# Reviewing an antibody Fv against the sulfur carrier protein ThiS

The target is the sulfur carrier protein ThiS from Bacteroidota, possibly a single domain of it: MKIILNNREEVFEQDKITVNQLLELKSFSFKMLVIKLNGQLIKKTDYDTTFVQDGDDLMVLHLISGG

The starting binder is an antibody Fv, a heavy-chain and a light-chain variable domain: VH: QVQLQESGPGLVKPSETLSLTCTVSGGSVDDEESLWGWIRQPPGKGLEWIGSILYDGQTNYNPSLKSRVTISVDTSKNQFSLKMNSMTAADTAVYYCARIHFILDEKHPGRLISYIDYWGQGTLVTVSS VL: QSALTQPPSVSGAPGQRVAISCTGSSANIGAYDNFHWYQQLPRTAPKLLIYGNSKRASGVPDRFSGSQSGTSASLVITGLQPEDEADYFCQSGDRSTESRVFGTGTKVTVL

Structure prediction before any mutation:
């Protein structure tokens, strides 16, 4: 699949993966994240049930304590 | 526009649990660009971070307090709360609730900048035997 | 517990310039490069003054300015006025704990 991740094109071998699977593939290990899929906020409890697929716009934002 | 008001007991006995509530007006605790936090200040001393909670229940706590602290949100009452176990005289302080606003960091893709943009008036909590 | 170090006090005459430093340990501050500043008038809650190193909050006069270099930040007050007499706290993050860290605080006295 080909998606926009943090305003840049990314290509994945998989056709469809969960938000959590994507975080693992990209080695995103930060404790607090704000995630938007096609402009919609995704709750942490939904990371395992929300799918990312071809043409999606995904924002994975690290919320740094203090700034 | 946003206003925050702390409520709870002003006096807590040693070893007991502090329970404070912050009531939010002029905004919603479900706000998608905010966290809700607690800070304390011992009389005549500096500010100490306690912790915060995000809209989806994610929490971040000061490591030195983490074992004793729980922050929660009640969306039906537009409130968030602090519980702190095992209070001692060293915990005597003014307790502030706060809104923490976050925005995109234009200099670092994939990061958010966050800062406290509204503070409550503060409530003095005295721990006394 | 880590903290950002500030001078305990600074003073100046009306119309003068004062500067407040905010310095962290290299282990904690080098990972975070965003500093915020809060003003606390006597017996009141703090309020936001500067965010994102140098951006003024709404209603803050331009005689207040902030900057960051490396692991340090600075708040500068020019044209010092009697109402500027307050405590000033910097704030940033501790990378090792991913938590917010306040500076030790600086009392500004107007002579």
């Amino acid at each position: 699949m080909k998606i926009i991740l943090n305003n840049r094109e990314e290509v994945f071998e998989q056709d469809k993966i969960t938000v959590n699977q994507l975080l693992e593939l990209k080695s995103f290990s930060f404790k607090m994240l704000v995630i938007k899929l096609n402009g919609q906020l995704i709750k942490k409890t939904d990371y395992d049930t929300t799918f990312v697929q071809d043409g999606d716009d995904l924002m994975v934002l690290h919320l740094i304590s203090g700034g | 526009q946003v206003q925050l008001q702390e409520s709870g007991p002003g006096l807590v006995k040693p070893s007991e649990t502090l329970s404070l509530t912050c009531t939010v007006s002029g905004g919603s605790v479900d706000d998608e660009e905010s966290l809700w936090g607690w800070i304390r200040q011992p009389p005549g001393k500096g500010l100490e971070w306690i912790g915060s909670i995000l809209y989806d229940g994610q929490t971040n706590y000061n490591p030195s307090l983490k074992s004793r602290v729980t922050i929660s949100v009640d969306t039906s009452k537009n409130q968030f709360s602090l519980k702190m176990n095992s209070m001692t005289a060293a915990d005597t302080a003014v307790y502030y609730c706060a809104r923490i606003h976050f925005i995109l960091d234009e200099k670092h893709p994939g990061r958010l900048i966050s800062y406290i943009d509204y503070w409550g008036q503060g409530t003095l909590v005295t721990v006394s035997s | 517990q880590s903290a950002l170090t500030q001078p305990p006090s600074v003073s100046g005459a009306p119309g003068q310039r004062v500067a407040i430093s905010c310095t962290g340990s290299s282990a904690n501050i080098g990972a975070y490069d965003n500093f915020h500043w809060y003003q606390q008038l006597p017996r009141t809650a703090p309020k936001l003054l500067i965010y994102g190193n140098s951006k003024r909050a709404s209603g803050v006069p331009d005689r207040f300015s902030g900057s960051q270099s490396g692991t340090s930040a600075s708040l500068v007050i020019t044209g010092l006025q009697p109402e500027d007499e307050a405590d000033y706290f910097c704030q940033s993050g501790d990378r090792s704990t991913e938590s917010r860290v306040f500076g030790t605080g600086t009392k500004v006295t107007v002579l």

## The site

No binder described here was made or assayed: the structures and the outcomes alike are computed, and every effect on binding is a prediction. Residues are numbered sequentially along each chain, not by an antibody scheme.

The starting Fv covered three kinds of surface on ThiS. The first was a greasy patch on two strands and their edges, including target Met32, Val34, Leu61 and Leu63. The second was a rim with positive charge, including target Lys31, Lys43 and Lys44. The third was the C-terminal tail, target Ser65, Gly66 and Gly67, which has almost no side chain to grip and offers mainly backbone and one hydroxyl. ThiS proteins carry sulfur on this glycine-ended tail.

In the starting model, heavy-chain Leu35, Leu54, Phe102 and Leu112 covered the greasy patch. Heavy-chain Asp56 and Gln58 addressed the rim, and the light chain lay mostly along the tail. Each variant below carried one mutation and was compared with the parent, the best design up to that point.

## Light-chain glutamine in place of Gly93

This CDR-L3 variant ranked level with the starting design, so the parent was unchanged. Gly93 had only grazed target Ser65 and Gly66, whereas the glutamine lay against target Ile64. The modelled pose also shifted. Heavy-chain Asn60 lost its hydrogen bond to target Ser65, and heavy-chain Arg111 and Ser114 lost their contacts with target Ile64. The new contact was probably offset by those losses.

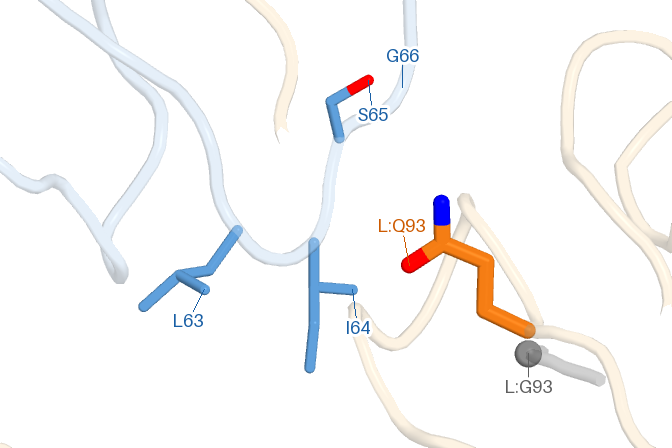
Light-chain glutamine (orange) in place of Gly93 (gray), with target Leu63, Ile64, Ser65 and Gly66 in blue. Only one of the repeated predictions is pictured each time, with dashes for its possible hydrogen bonds; the text follows the consensus of the predictions, so the two can differ.

## Light-chain serine in place of Arg100

This mutation, also in CDR-L3, ranked better in silico, and the variant became the new parent. Arg100 had rested against target Ser65 and Gly66. Serine gave up that long side chain, and its backbone paired with the backbone of target Ser65.

Contacts along the tail were rearranged. Heavy-chain Ser52 gained a hydrogen bond to the backbone of target Gly66, while heavy-chain Asn60 and Ile100 moved against target Gly66 and Gly67. Three older hydrogen bonds disappeared: from heavy-chain Asn60 to Ser65, from heavy-chain Ser114 to Ile64, and from light-chain Asn34 to Gly67, all on the target. A likely reason for the gain is size, since a small residue leaves the tail more room to sit close.

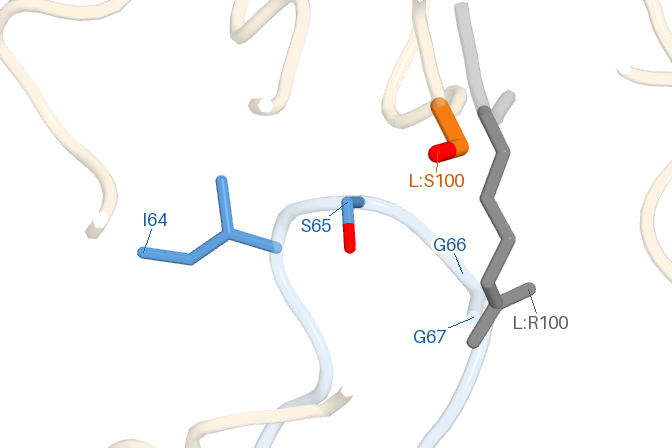
Light-chain serine in place of Arg100, beside target Ile64, Ser65, Gly66 and Gly67.

## Heavy-chain aspartate in place of Glu33

This CDR-H1 mutation was predicted to be tolerated, with no real change in rank, and the parent stayed in place. Neither Glu33 nor the aspartate held a steady contact with the target. The swap kept the negative charge and shortened the side chain by one carbon, so a neutral result at a position away from the interface is unsurprising.

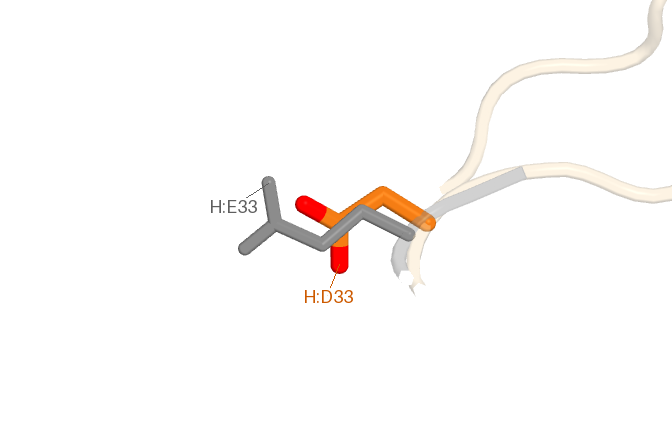
Heavy-chain aspartate in place of Glu33, with no target residue close enough to be drawn.

## Light-chain alanine in place of Gly93

At the CDR-L3 position tried earlier with glutamine, alanine also ranked about the same as the parent, which was kept. The added methyl turned a glancing contact with target Ser65 into a fuller one. Elsewhere, light-chain Glu98 gained a hydrogen bond to target His62, while heavy-chain Gly110 lost its backbone hydrogen bond to that residue and heavy-chain Arg111 moved off it. Gains and losses again seem to have roughly balanced.

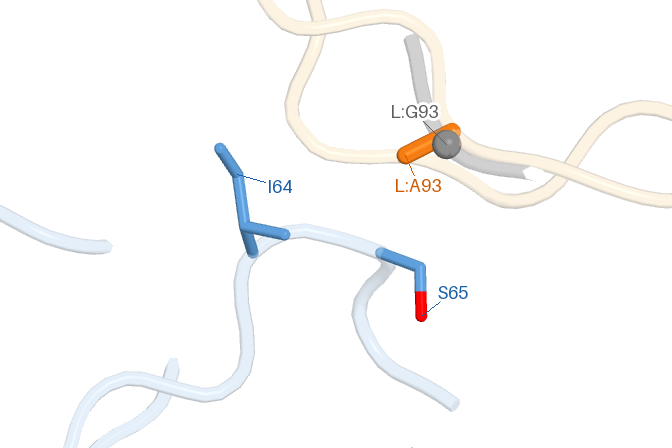
Light-chain alanine in place of Gly93, near target Ile64 and Ser65.

## Heavy-chain tryptophan in place of Leu54

The tryptophan variant in CDR-H2 underperformed the parent in silico and was not carried forward. Leu54 had lightly touched target Met32, Leu33 and Val34, and tryptophan made firmer contact with target Val34 and Leu41.

The pose shifted to accommodate it. Heavy-chain Glu33 formed a salt bridge with target Lys36, heavy-chain Tyr55 moved against target Lys43, and heavy-chain Leu112 paired through its backbone with target Ile64. In exchange, heavy-chain Leu35 left target Met32, Ser52 lost its hydrogen bond to the backbone of target Gly66, and Asp56 left target Lys43. The inference is that the ring was too bulky for the existing fit, so its own added contact did not pay for the disturbance.

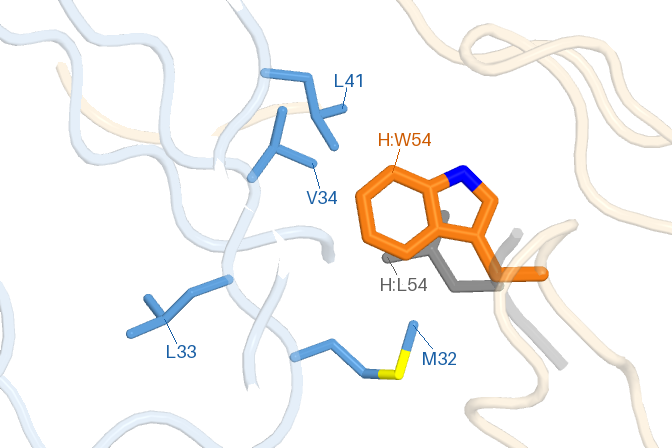
Heavy-chain tryptophan in place of Leu54, with target Met32, Leu33, Val34 and Leu41.

## Heavy-chain glutamine in place of Tyr55

Also in CDR-H2, this mutation was predicted to be advantageous, and the variant replaced the parent. The contacts do not explain why. Tyr55 had lain against target Leu41, while glutamine only brushed target Leu41 and Lys43. Heavy-chain Ser114 also lost a hydrogen bond to target Ser65. On paper the interface became thinner, yet the design ranked better. What can be said is that the tyrosine ring was not needed here.

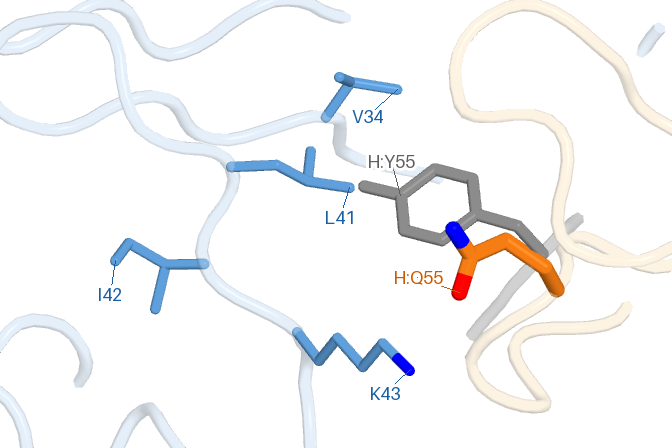
Heavy-chain glutamine in place of Tyr55, near target Val34, Leu41, Ile42 and Lys43.

## Heavy-chain phenylalanine in place of Leu112

This CDR-H3 variant ranked worse, and the parent was retained. Both side chains covered the same greasy residues, target Val34, Leu61 and Leu63, along with His62. With phenylalanine, however, the backbone pairing between position 112 and target His62 was gone. Heavy-chain Ser52 and Asn60 also lost their contacts with target Gly66. The larger aromatic ring probably disturbed a close fit without reaching any new surface.

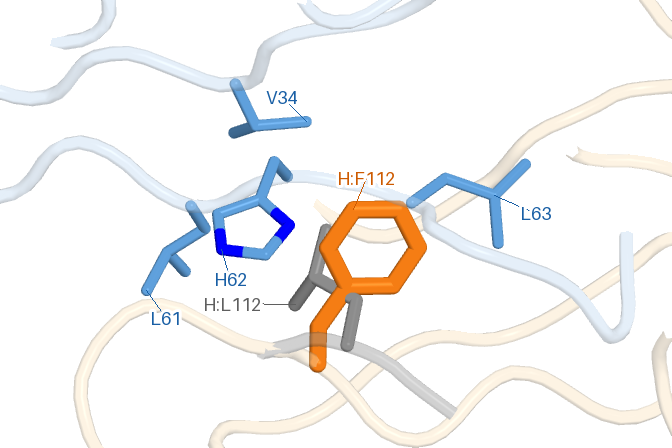
Heavy-chain phenylalanine in place of Leu112, against target Val34, Leu61, His62 and Leu63.

## Heavy-chain isoleucine in place of Leu104

In CDR-H3, isoleucine performed on a par with leucine, and the parent did not change. Either residue rested against target Leu61, and no other contact was altered. The two side chains are equally large and equally greasy, which fits a neutral prediction.

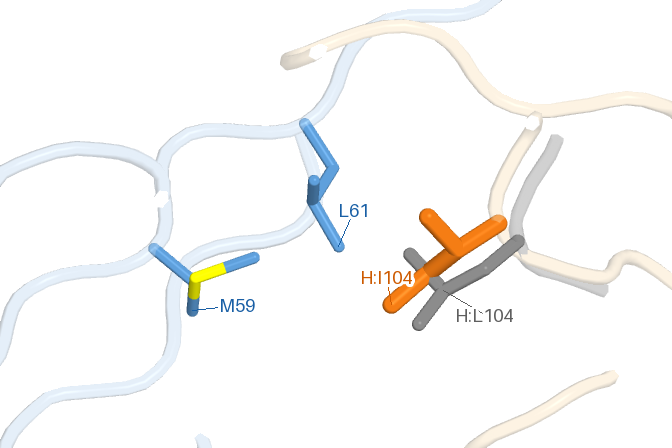
Heavy-chain isoleucine in place of Leu104, beside target Met59 and Leu61.

## Light-chain phenylalanine in place of Arg95

The swap from a charged to an aromatic residue in CDR-L3 was predicted to be tolerated, neither helping nor hurting, so the parent remained. Arg95 and phenylalanine both lay against target Ile64. Heavy-chain Phe102 gained contact with target Leu63, and heavy-chain Ser114 gained a hydrogen bond to target Ser65, but the ranking did not move. The arginine's charge had no recorded partner on the target, which may be why losing it cost nothing.

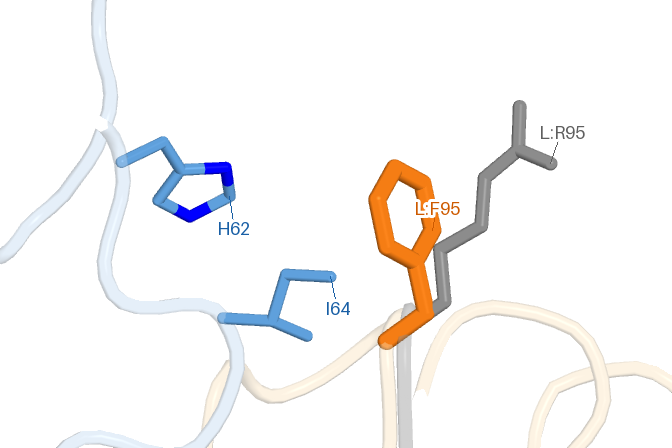
Light-chain phenylalanine in place of Arg95, near target His62 and Ile64.

## Heavy-chain glutamate in place of Ile100

This CDR-H3 variant outperformed the parent in silico and took its place. Ile100 had offered only a greasy contact to target Gly67. Glutamate made hydrogen bonds to target Ser65 and to the backbone of target Gly66, and also lay against Ser65.

Heavy-chain Leu35 and Trp49 closed in on target Ser65, and Leu54 on target Leu63. There were costs: heavy-chain Ser52 and Asn60 lost their contacts with target Gly66, and heavy-chain Gly110 lost its backbone hydrogen bond to target His62. The probable reason for the net gain is polarity, as the tail offers hydrogen-bonding groups that isoleucine cannot use.

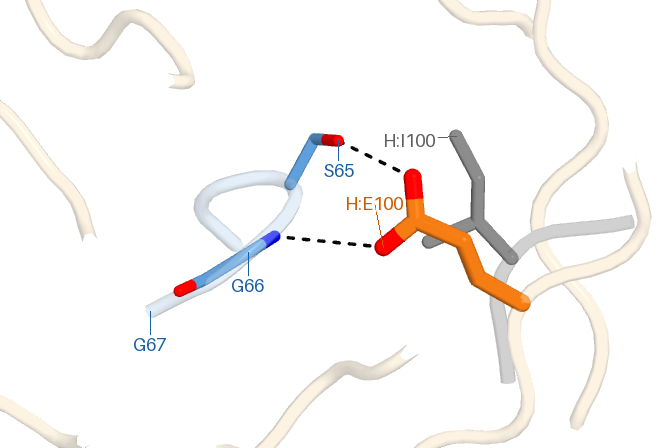
Heavy-chain glutamate in place of Ile100, with target Ser65, Gly66 and Gly67.

## Light-chain threonine in place of Ser100

Threonine at this CDR-L3 position ranked worse than serine, and the parent was kept. The local contacts looked the same: both side chains touched target Ser65 and hydrogen-bonded to its backbone. The differences lay nearby. Light-chain Tyr32 gained contact with target Ile64, but light-chain Asn34 left target Gly67 and light-chain His36 lost a hydrogen bond to the backbone of that glycine. Threonine keeps the hydroxyl and adds a methyl, so the extra bulk is the likeliest culprit.

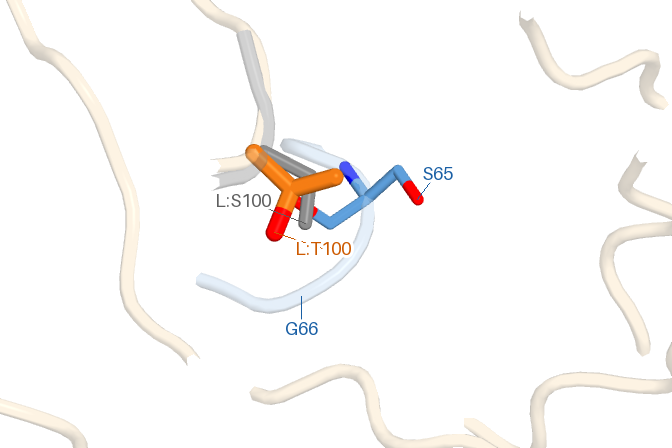
Light-chain threonine in place of Ser100, beside target Ser65 and Gly66.

## Light-chain serine in place of Asn34

This CDR-L1 mutation left the ranking essentially unchanged, and the parent stood. Asn34 had lain against target Gly67, while the shorter serine just touched target Gly66 and Gly67. The weaker contact carried no visible penalty, which suggests that the asparagine contributed little here.

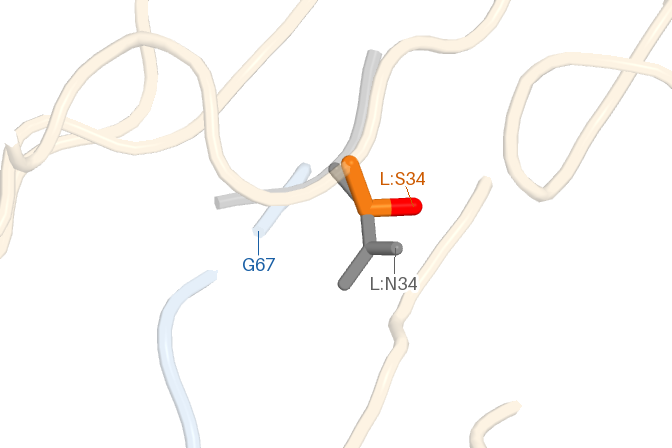
Light-chain serine in place of Asn34, near target Gly67.

## Heavy-chain tryptophan in place of Asn60

In CDR-H2, tryptophan was predicted to be strongly damaging: the variant ranked far worse, and the parent was retained. Asn60 had rested on target Lys31 and Met32. Tryptophan spread over target Met32, Leu63, Ile64 and Ser65, and heavy-chain Glu33 gained a salt bridge with target Lys36.

Those gains came with the loss of valuable neighbors. Heavy-chain Glu100 no longer touched target Ser65 or hydrogen-bonded to the backbone of target Gly66, and heavy-chain Leu54 left target Leu63. The large ring probably crowded the region where the glutamate met the tail.

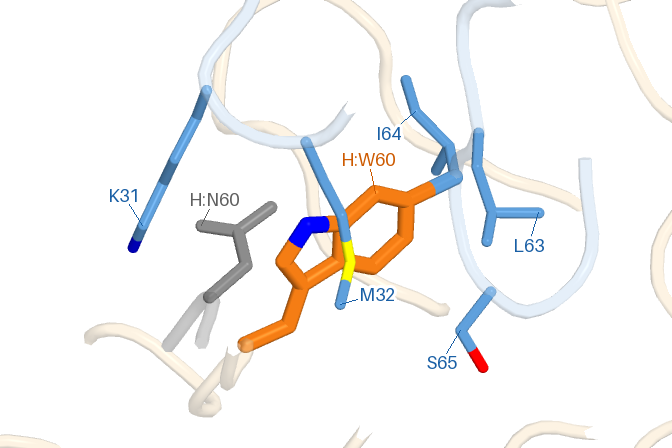
Heavy-chain tryptophan in place of Asn60, over target Lys31, Met32, Leu63, Ile64 and Ser65.

## Light-chain histidine in place of Asn34

Histidine at this CDR-L1 position ranked level with the parent, which carried on unchanged. Like serine before it, histidine only skimmed target Gly66 and Gly67, where asparagine had made fuller contact with Gly67. Residues both smaller and larger than asparagine were therefore tolerated in the predictions.

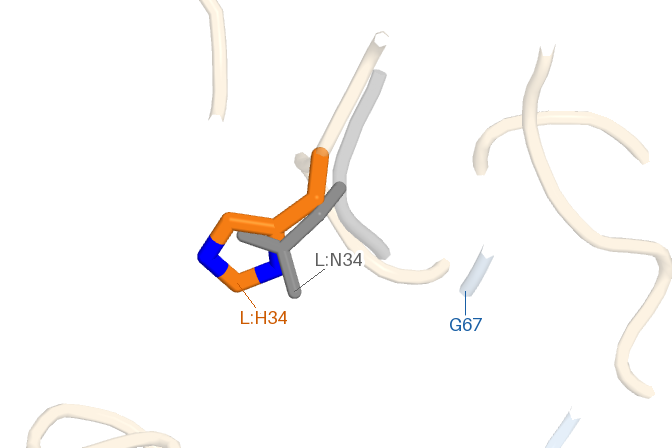
Light-chain histidine in place of Asn34, near target Gly67.

## Heavy-chain isoleucine in place of Leu104, on the newer parent

The same CDR-H3 swap was modelled again, now alongside heavy-chain Gln55 and Glu100, and it was again neutral, so leucine stayed. Both residues lay against target Leu61. The interchangeability of these two similar greasy side chains held in the changed background.

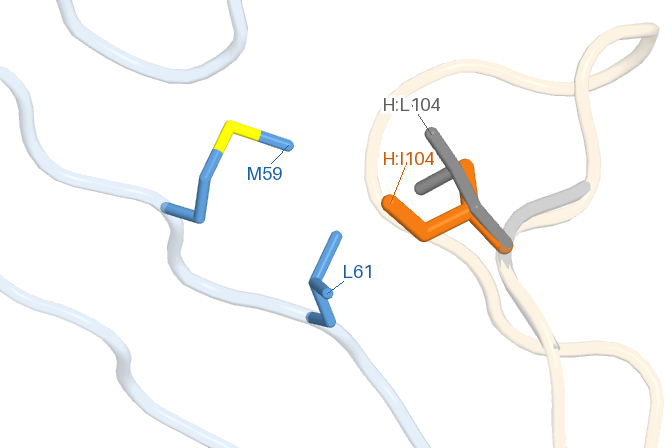
Heavy-chain isoleucine in place of Leu104 on the newer parent, with target Met59 and Leu61.

## Light-chain arginine in place of Ser100

Restoring the starting residue at this CDR-L3 position was predicted to be severely damaging. The variant ranked far worse, and the parent kept its serine. Arginine still touched target Ser65 and hydrogen-bonded to it, and contacts with target Ile64 appeared from heavy-chain Leu112 and Ile113 and from light-chain Tyr32. But heavy-chain Leu35 and Trp49 moved away from target Ser65, and heavy-chain Leu54 from target Leu63. As with threonine, the bulk of the side chain is the plausible cause.

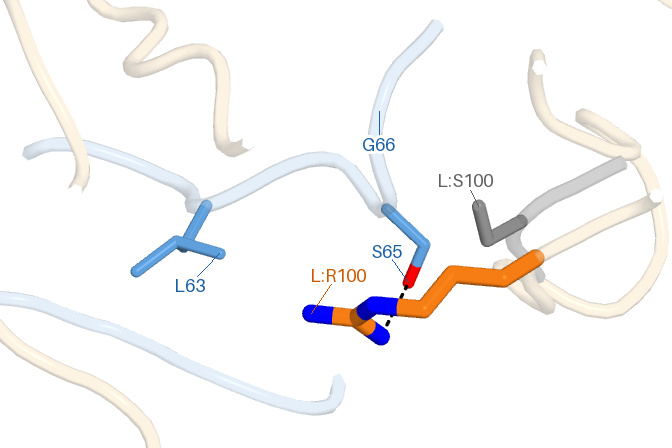
Light-chain arginine in place of Ser100, beside target Leu63, Ser65 and Gly66.

## The final design

The best design carried three mutations: light-chain serine in place of Arg100, heavy-chain glutamine in place of Tyr55, and heavy-chain glutamate in place of Ile100. It ranked far better than the starting Fv in silico, and its modelled interface was confident.

The final sequence is: VH: QVQLQESGPGLVKPSETLSLTCTVSGGSVDDEESLWGWIRQPPGKGLEWIGSILQDGQTNYNPSLKSRVTISVDTSKNQFSLKMNSMTAADTAVYYCAREHFILDEKHPGRLISYIDYWGQGTLVTVSS VL: QSALTQPPSVSGAPGQRVAISCTGSSANIGAYDNFHWYQQLPRTAPKLLIYGNSKRASGVPDRFSGSQSGTSASLVITGLQPEDEADYFCQSGDRSTESSVFGTGTKVTVL

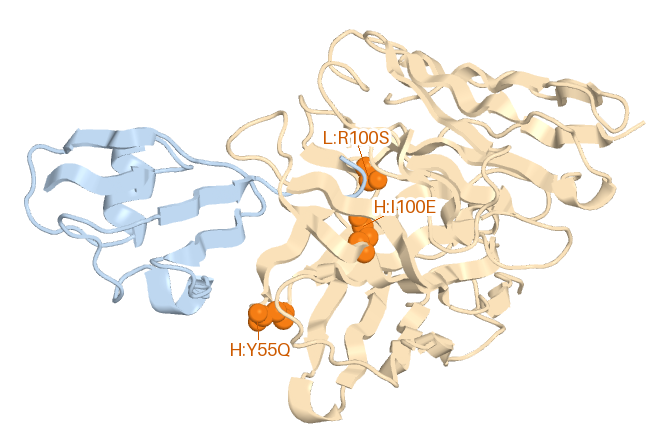
The whole final complex, with the target in pale blue, the binder in pale orange, and the side chains that differ from the start as orange spheres.

## What this target wants from a binder

The predictions favored a snug, small and polar approach to the C-terminal tail. At light-chain position 100, serine ranked above both threonine and arginine, so bulk there is best avoided. At heavy-chain position 100, glutamate was preferred to isoleucine, in keeping with the hydrogen bonds it made to target Ser65 and Gly66.

The greasy patch called for side chains that fit, not the largest available. Leucine ranked above tryptophan at heavy-chain 54 and above phenylalanine at heavy-chain 112, while leucine and isoleucine were equivalent at heavy-chain 104. Heavy-chain 60 should keep its asparagine, given how badly tryptophan fared. In both tryptophan variants, new contacts at the mutated position came with losses elsewhere, so added contact alone is a poor guide.

Glutamine was favored over tyrosine at heavy-chain 55, though the reason remains unclear. Light-chain 34, 93 and 95 and heavy-chain 33 tolerated every change tried, which makes them poor places to seek large gains but possible places to adjust other properties.

Heavy-chain Asp56 and Gln58, near target Lys43 and Lys44, and light-chain Glu98, near target Lys31, appeared in the final interface. Acidic and polar groups suit that positive rim, but none of these positions was varied, so their importance is still an inference.